Mutations in a nanobody modelled against Jeotgalibaca acylphosphatase

This site asks a binder to cover exposed aromatic rings while also satisfying a positive charge and the polar backbone of a glycine-rich loop. The target is acylphosphatase from Jeotgalibaca, and the binder is a 114-residue nanobody. All structures, and all binding outcomes drawn from them, are computed rather than measured.

Target sequence: MENVKIVVQGKVQGVGFRYHTKTLADQIGILGTVENQSDGSVLIHASSNKEDLQTFVSQLKNKKPSFAVIDDVTVTTENDLPNYNSFKIVYP

Starting nanobody: QVQLQESGGGLVQAGGSLRLSCAASGSNIKDYAMGWYRQAPGKQREFVAISLSDESKYAGSVKGRFTISRDNAKNTVYLQMNSLEPEDTAVYYCNVDTARDDYWGQGTQVTVSA

The two are predicted to dock like this:
């Protein structure tokens, strides 16, 4: 099990990206959260095995919602994420 | 806060047509991406169509058969469904992502018989 923090920058809010992210996560078996940040980016915390995390990041880029524009995807290792039992959207 | 109310579902024979409506209140839809999704029994809810401003995008399985449109004066989004097939049988949901929140309608059942 690995834990990552993923920050997605671009036109990614108000275009269905959070729901899209949850749908992909549920299909692959990713646990964690997705939320919109005040700077316009989307923050994802994701827990799974390494192969599924690689698939998840790839599909975020390649299966994005039609109106989303992804400018950058930053993935970093996290050591202290909660033990998630599902993937959920966090709202402000 | 946005509220969404779908209507227009029903039973139709294969090859037929239905028009779904989604009336919104609590905010103007002109500023947001409005979408249609559907969920068949035992399956994940899947994307059907989305409209933003004057642009529209569709799932591959419905291109050429379904048309999403808006009437901003009535604060309503529509889904015209033509050439319906049994595989289109599902509960259809209207959705808006306001960047702050996601709102969903209650769903309207579409059943396409052979």
């Amino acid at each position: 099990m690995e834990n990552v923090k993923i920050v997605v920058q671009g036109k990614v809010q108000g275009v269905g990206f959070r729901y899209h992210t949850k749908t992909l996560a549920d299909q692959i078996g990713i646990l964690g959260t997705v939320e919109n940040q005040s700077d316009g980016s989307v923050l994802i915390h994701a827990s799974s095995n390494k192969e599924d995390l690689q698939t998840f990041v790839s599909q975020l880029k390649n299966k994005k919602p039609s109106f989303a524009v992804i400018d950058d995807v930053t993935v970093t290792t996290e050591n202290d994420l909660p033990n998630y039992n599902s993937f959920k959207i966090v709202y402000p | 806060q946005v509220q969404l109310q779908e209507s227009g579902g029903g039973l139709v024979q294969a090859g037929g047509s239905l028009r779904l409506s989604c009336a919104a209140s609590g905010s103007n839809i002109k500023d947001y991406a409005m979408g249609w999704y559907r969920q068949a029994p035992g399956k994940q809810r899947e994307f059907v169509a989305i409209s933003l401003s004057d642009e529209s995008k569709y799932a591959g399985s419905v291109k050429g058969r379904f048309t999403i449109s808006r009437d901003n004066a009535k604060n309503t989004v529509y889904l015209q469904m033509n050439s319906l097939e049994p595989e289109d049988t599902a509960v259809y949901y209207c959705n808006v992502d306001t960047a702050r929140d996601d709102y969903w309608g209650q769903g309207t059942q579409v059943t396409v018989s052979a």

Numbering is sequential along each chain, not by an antibody scheme. Residues belong to the nanobody unless marked as the target's. In the starting model, CDR2 surrounds target F67, CDR3 runs along target Q13, G14, G16, R18 and Y91, and the framework meets target Y19. Each mutant is built on the running best, initially the starting design.

1. S51->L/K57->N/R100->W spans two loops. In CDR2, S51 grazes target F67 and K57 rests against target S66 and F67; in CDR3, R100 hydrogen-bonds through its backbone to target R18 and touches target P92. When these mutations are introduced, the predicted complex is much weaker. No reliable binding arrangement emerges, and the loss cannot be assigned to any one change.

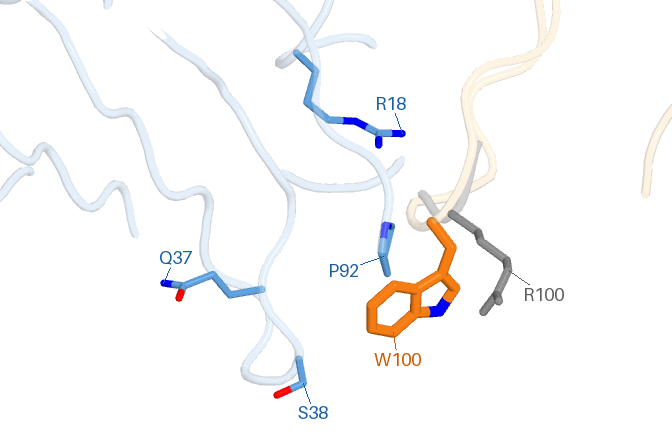
R100->W near target R18, Q37, S38 and P92, with the old side chain gray, the new one orange and target residues blue. In every panel, a dashed line is a polar contact in that particular model; a bond that most other predictions lack is treated as absent in the text.

2. A99->P alters a CDR3 residue that touches target Q13 and makes backbone hydrogen bonds to target R18 and N36. Of the two, the running best is predicted to bind better. Proline keeps only the bond to target N36, and R100 leaves target P92, although D97 and T98 gain hydrogen bonds to target V15 and R18, respectively. The rigid ring probably reshapes the loop unfavorably.

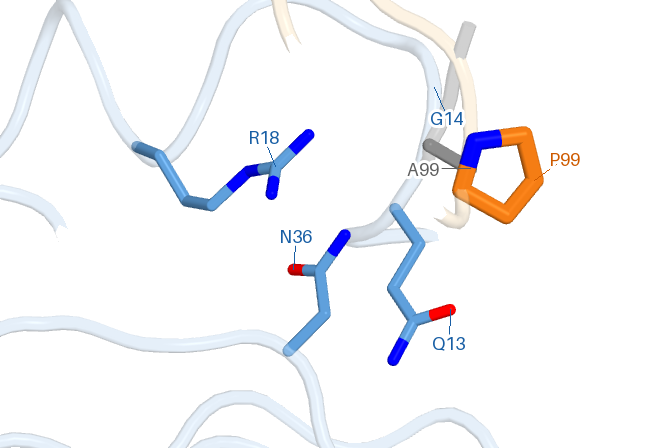
A99->P beside target Q13, G14, R18 and N36.

3. E55->Y replaces a CDR2 glutamate lying against target F67. Engineered into the running best, the mutation greatly loosens predicted binding. The model finds no dependable placement for the nanobody, so contacts cannot explain why a second ring beside the phenylalanine fails to help.

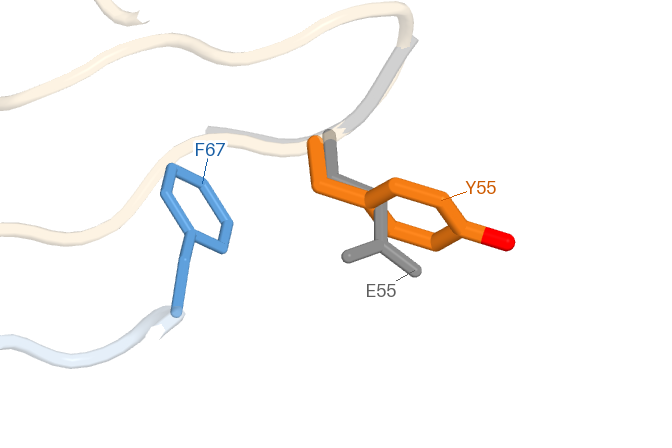
E55->Y beside target F67.

4. D101->Y changes a CDR3 aspartate that only brushes target R18 and Y91. Relative to the running best, it makes the predicted interaction stronger, and it is carried forward. The tyrosine settles against target Y91, and neighboring D102 gains a salt bridge to target R18. Contact between the rings may both bury nonpolar surface and position D102.

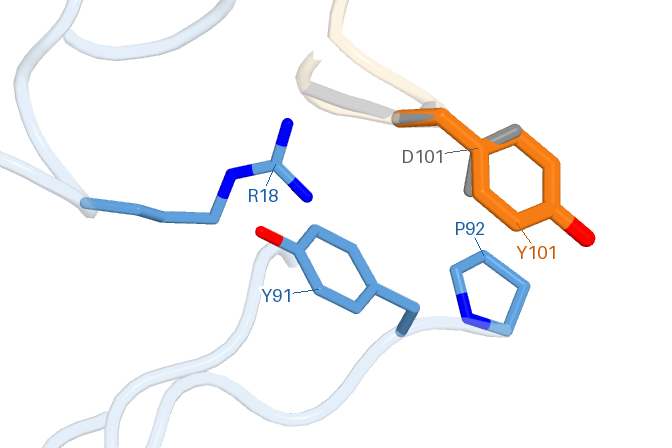
D101->Y near target R18, Y91 and P92.

5. R100->I/Y101->F/D102->N rewrites a stretch of CDR3. R100 contacts target R18 and P92, Y101 lies on target Y91, and D102 pairs with target R18 while hydrogen-bonding to target Y91. With these mutations, the binder is predicted to bind far less tightly. No trustworthy complex is modelled. Losing the charge of D102 is a plausible cause, but it is not tested alone.

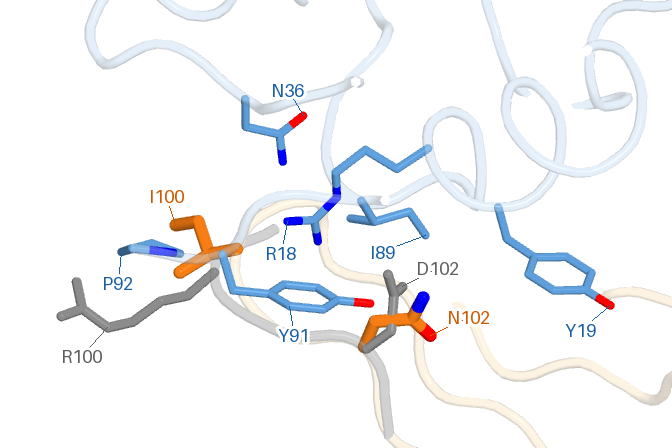
R100->I and D102->N, laid onto the earlier design's pose, near target R18, Y19, N36, I89, Y91 and P92.

6. L52->P replaces a CDR2 leucine in contact with target F67. The mutation is predicted to be strongly detrimental to binding. Proline still touches that ring, so the cost may lie in its shorter reach or in the constraint it places on the loop.

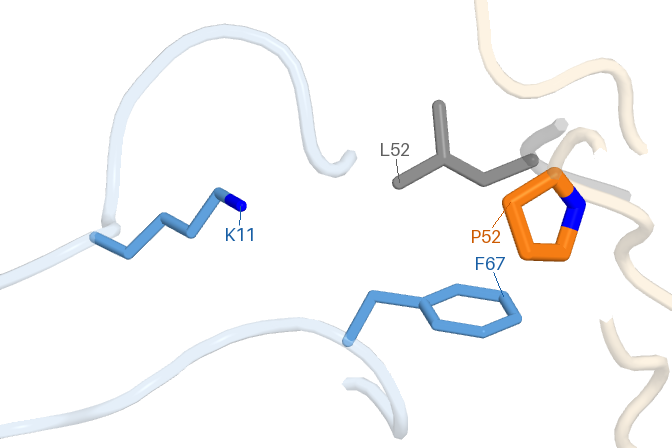
L52->P near target K11 and F67.

7. I50->T changes another CDR2 residue set against target F67. When it is introduced, the predicted complex is tighter, and this mutant becomes the running best. Threonine keeps the contact and adds none. It is branched like isoleucine but smaller and more polar, which may ease the fit against the ring.

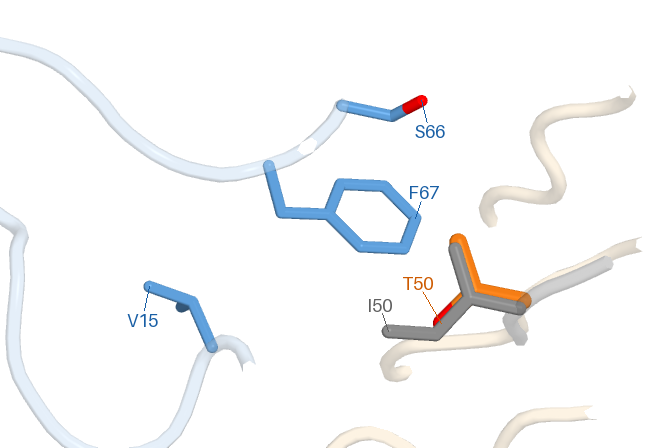
I50->T near target V15, S66 and F67.

8. R100->W, now alone, replaces the CDR3 arginine that touches target P92 and bonds through its backbone to target R18. Of the two, the running best is by far the better predicted binder. Tryptophan preserves both contacts, while framework Q44 loses a hydrogen bond to the backbone of target T23. That distant loss hints that the bulky ring shifts the whole nanobody.

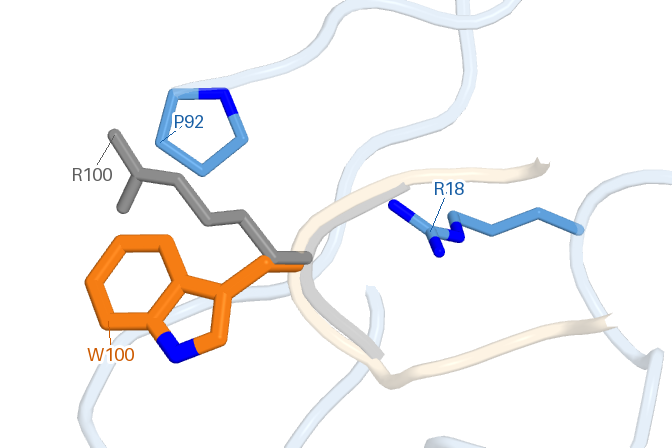
R100->W beside target R18 and P92.

9. S51->M lengthens a CDR2 side chain that scarcely reaches target F67. Engineered into the running best, it leaves predicted binding about the same and is not retained. Methionine makes equally little contact, suggesting that this position contributes little directly.

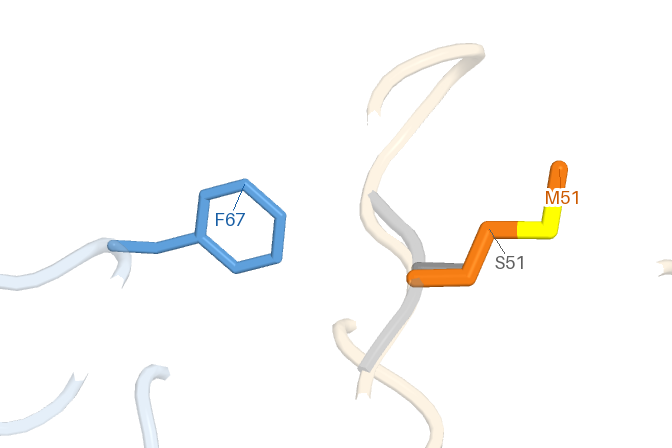
S51->M near target F67.

10. T50->W enlarges the CDR2 threonine on target F67. Relative to the running best, it makes the predicted interaction weaker. Tryptophan reaches target G16 as well as F67, and D97 gains a hydrogen bond to the backbone of target V15. Despite these additions, the order of threonine, isoleucine and then tryptophan's loss to threonine suggests a space suited to a compact side chain.

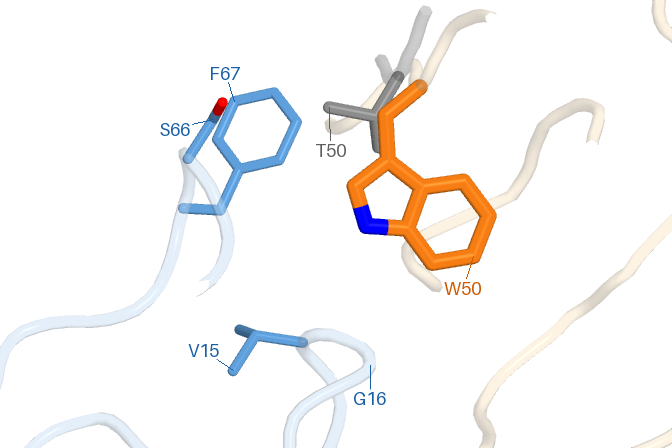
T50->W among target V15, G16, S66 and F67.

11. A99->L extends the CDR3 alanine that touches target Q13 and bonds to target R18 and N36. With this mutation, the binder is expected to bind much less tightly. Leucine keeps these contacts and adds target G14, so no lost contact accounts for the result. A branched hydrocarbon may sit poorly against this polar loop.

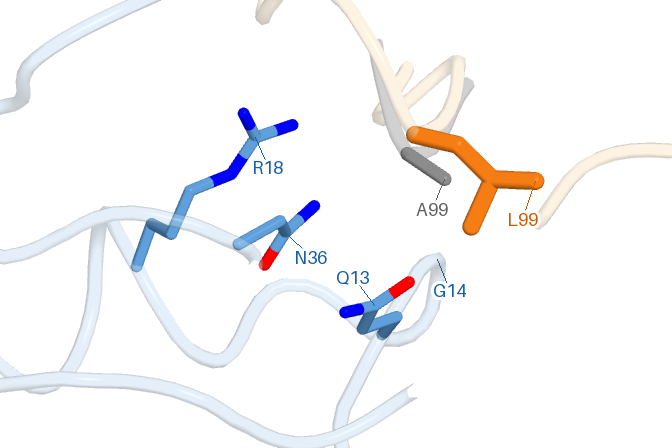
A99->L beside target Q13, G14, R18 and N36.

12. A99->I/Y101->I/D102->N changes the CDR3 residues facing target Q13, target Y91 and the target R18/Y91 pair, respectively. The combination is predicted to be highly detrimental. Both isoleucines keep their predecessors' contacts, and N102 still bonds to target Y91, but the salt bridge to target R18 disappears. The lost charge, the lost ring and branching at 99 could each contribute.

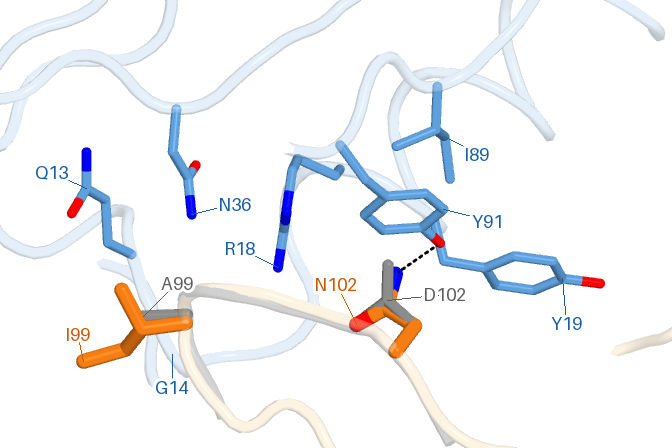
A99->I and D102->N near target Q13, G14, R18, Y19, N36, I89 and Y91.

13. Y101->F removes the hydroxyl from the CDR3 ring lying on target Y91. When it is introduced, the predicted complex is essentially no different, and tyrosine stays. Phenylalanine makes the same contact, implying that the hydroxyl is dispensable and that the loss in mutant 5 involves its other mutations.

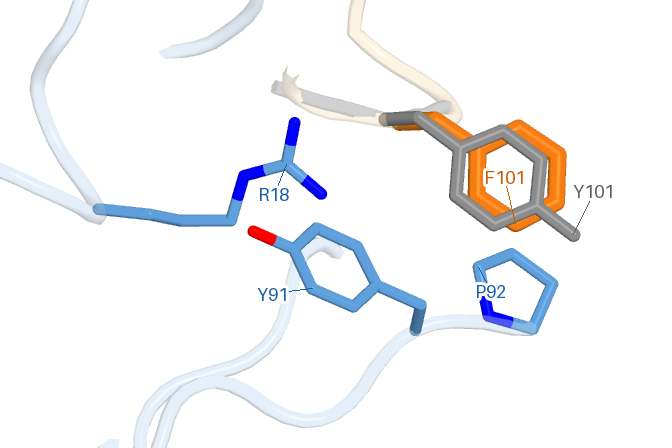
Y101->F near target R18, Y91 and P92.

14. S51->Q/K57->D/A99->K alters both loops. In CDR2, S51 skims target F67 and K57 lies against target S66 and F67; in CDR3, A99 contacts target Q13, R18 and N36. Of the two, the variant is the better predicted binder, and all three mutations are carried forward. Q51 remains peripheral, while D57 gives up target F67 but hydrogen-bonds to target S66. K99 keeps the backbone bonds and also reaches target G14. Leucine reached it too, so any benefit from lysine would likely come from its flexible, polar-tipped chain. No single mutation can be credited.

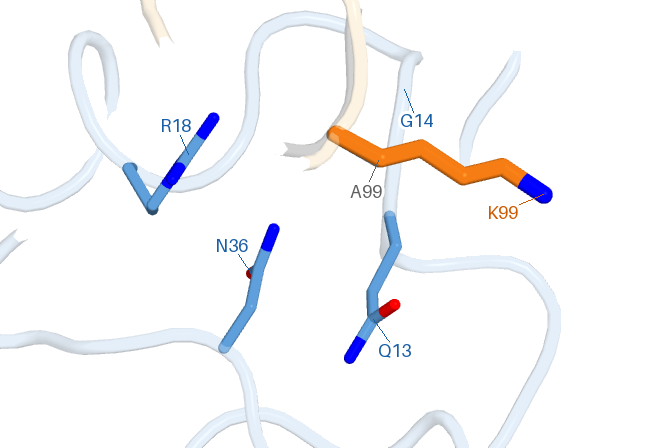
A99->K beside target Q13, G14, R18 and N36.

15. S56->R/K99->R/D102->E changes a CDR2 serine at the fringe of target F67, the CDR3 lysine on target Q13 and G14, and the aspartate linking target R18 and Y91. Engineered into the running best, the set loosens predicted binding. R56 stays marginal, R99 loses target G14, and R100 loses target P92. E102 keeps the salt bridge but leaves target Y91. Preserving the CDR3 charges is apparently insufficient, and side-chain length may matter too.

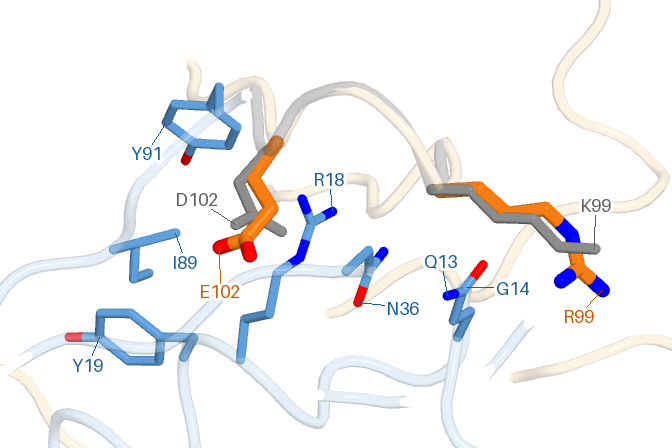
K99->R and D102->E near target Q13, G14, R18, Y19, N36, I89 and Y91.

16. E55->R reverses the charge of a CDR2 residue on target F67. Relative to the running best, it makes the modelled interaction weaker. Arginine still touches the ring, A33 gains contact with target V15, and D57 bonds to the backbone of target S66. These contacts do not explain the decline, though both replacements tried here are larger than glutamate and remove its negative charge.

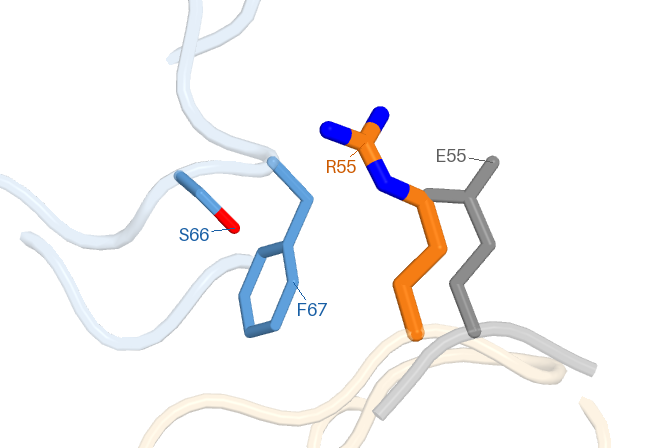
E55->R near target S66 and F67.

17. K30->S shortens a CDR1 residue with no persistent target contact. With this mutation, the binder is predicted to bind about as tightly, and the running best is unchanged. Serine also stays clear of the target, consistent with a position outside the interface.

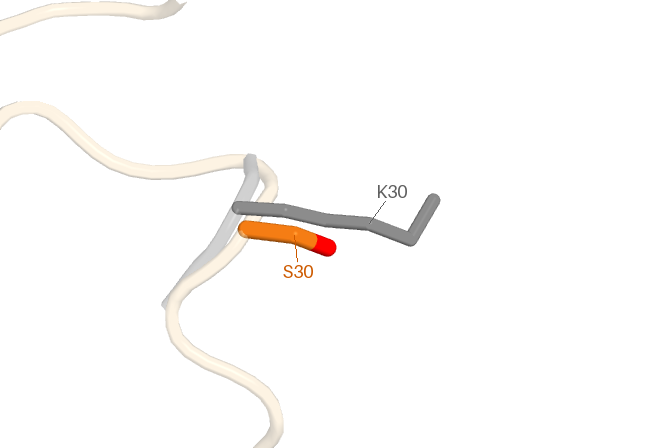
K30->S, with no target residue close enough to be drawn.

18. Y101->S removes the CDR3 ring on target Y91. The mutation is predicted to be severely detrimental. Serine still touches that tyrosine, but D102 loses its salt bridge to target R18. The bridge is also absent with aspartate at 101, supporting the inference that a ring here helps hold its neighbor in place.

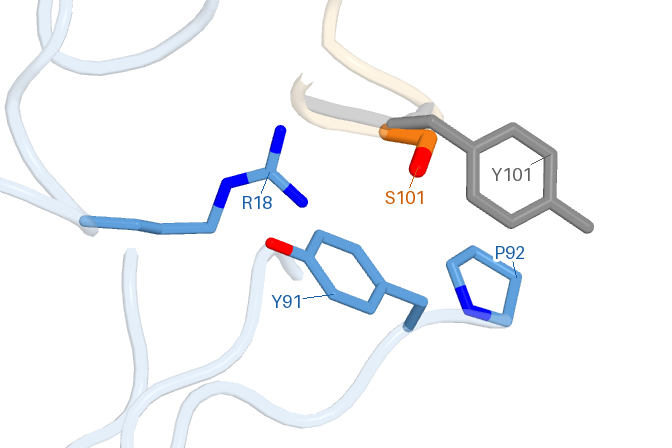
Y101->S near target R18, Y91 and P92.

The overall best is mutant 14, which carries I50->T/S51->Q/K57->D/A99->K/D101->Y. It is predicted to bind far better than the starting design, and its interface is modelled with confidence.

Final nanobody: QVQLQESGGGLVQAGGSLRLSCAASGSNIKDYAMGWYRQAPGKQREFVATQLSDESDYAGSVKGRFTISRDNAKNTVYLQMNSLEPEDTAVYYCNVDTKRYDYWGQGTQVTVSA

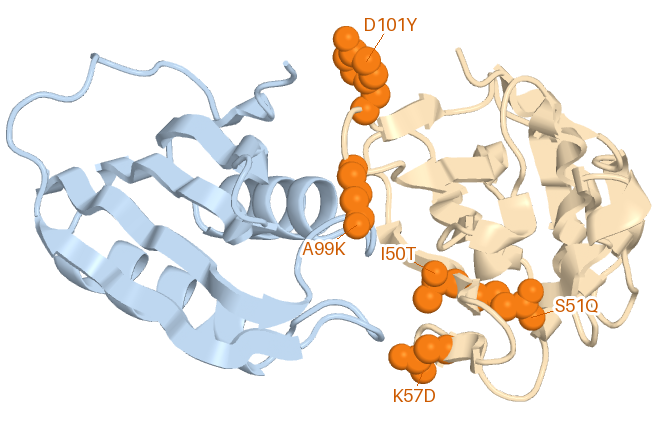
The final complex, with the target pale blue, the binder pale orange and side chains that differ from the start as orange spheres.

In CDR3, the predictions favor tyrosine or phenylalanine at 101 against target Y91, next to an aspartate at 102 that engages both target R18 and Y91. D97 supplies a second salt bridge to target R18 and bonds to the backbone of target G16, while the backbones of 99 and 100 add further hydrogen bonds. Arginine is favored at 100, and alanine or lysine at 99. Around target F67, they favor a compact threonine at 50, leucine at 52 and glutamate at 55, with aspartate at 57 bonding to target S66. The evidence for K99, D57 and D102 comes only from combined mutations. Framework Y37, R45 and W104 cover target Y19 but, like D97, are never varied, and positions 30 and 51 appear tolerant. The predictions argue against proline at 52 or 99, leucine at 99, tryptophan at 50 or 100, tyrosine or arginine at 55, and a small polar residue at 101.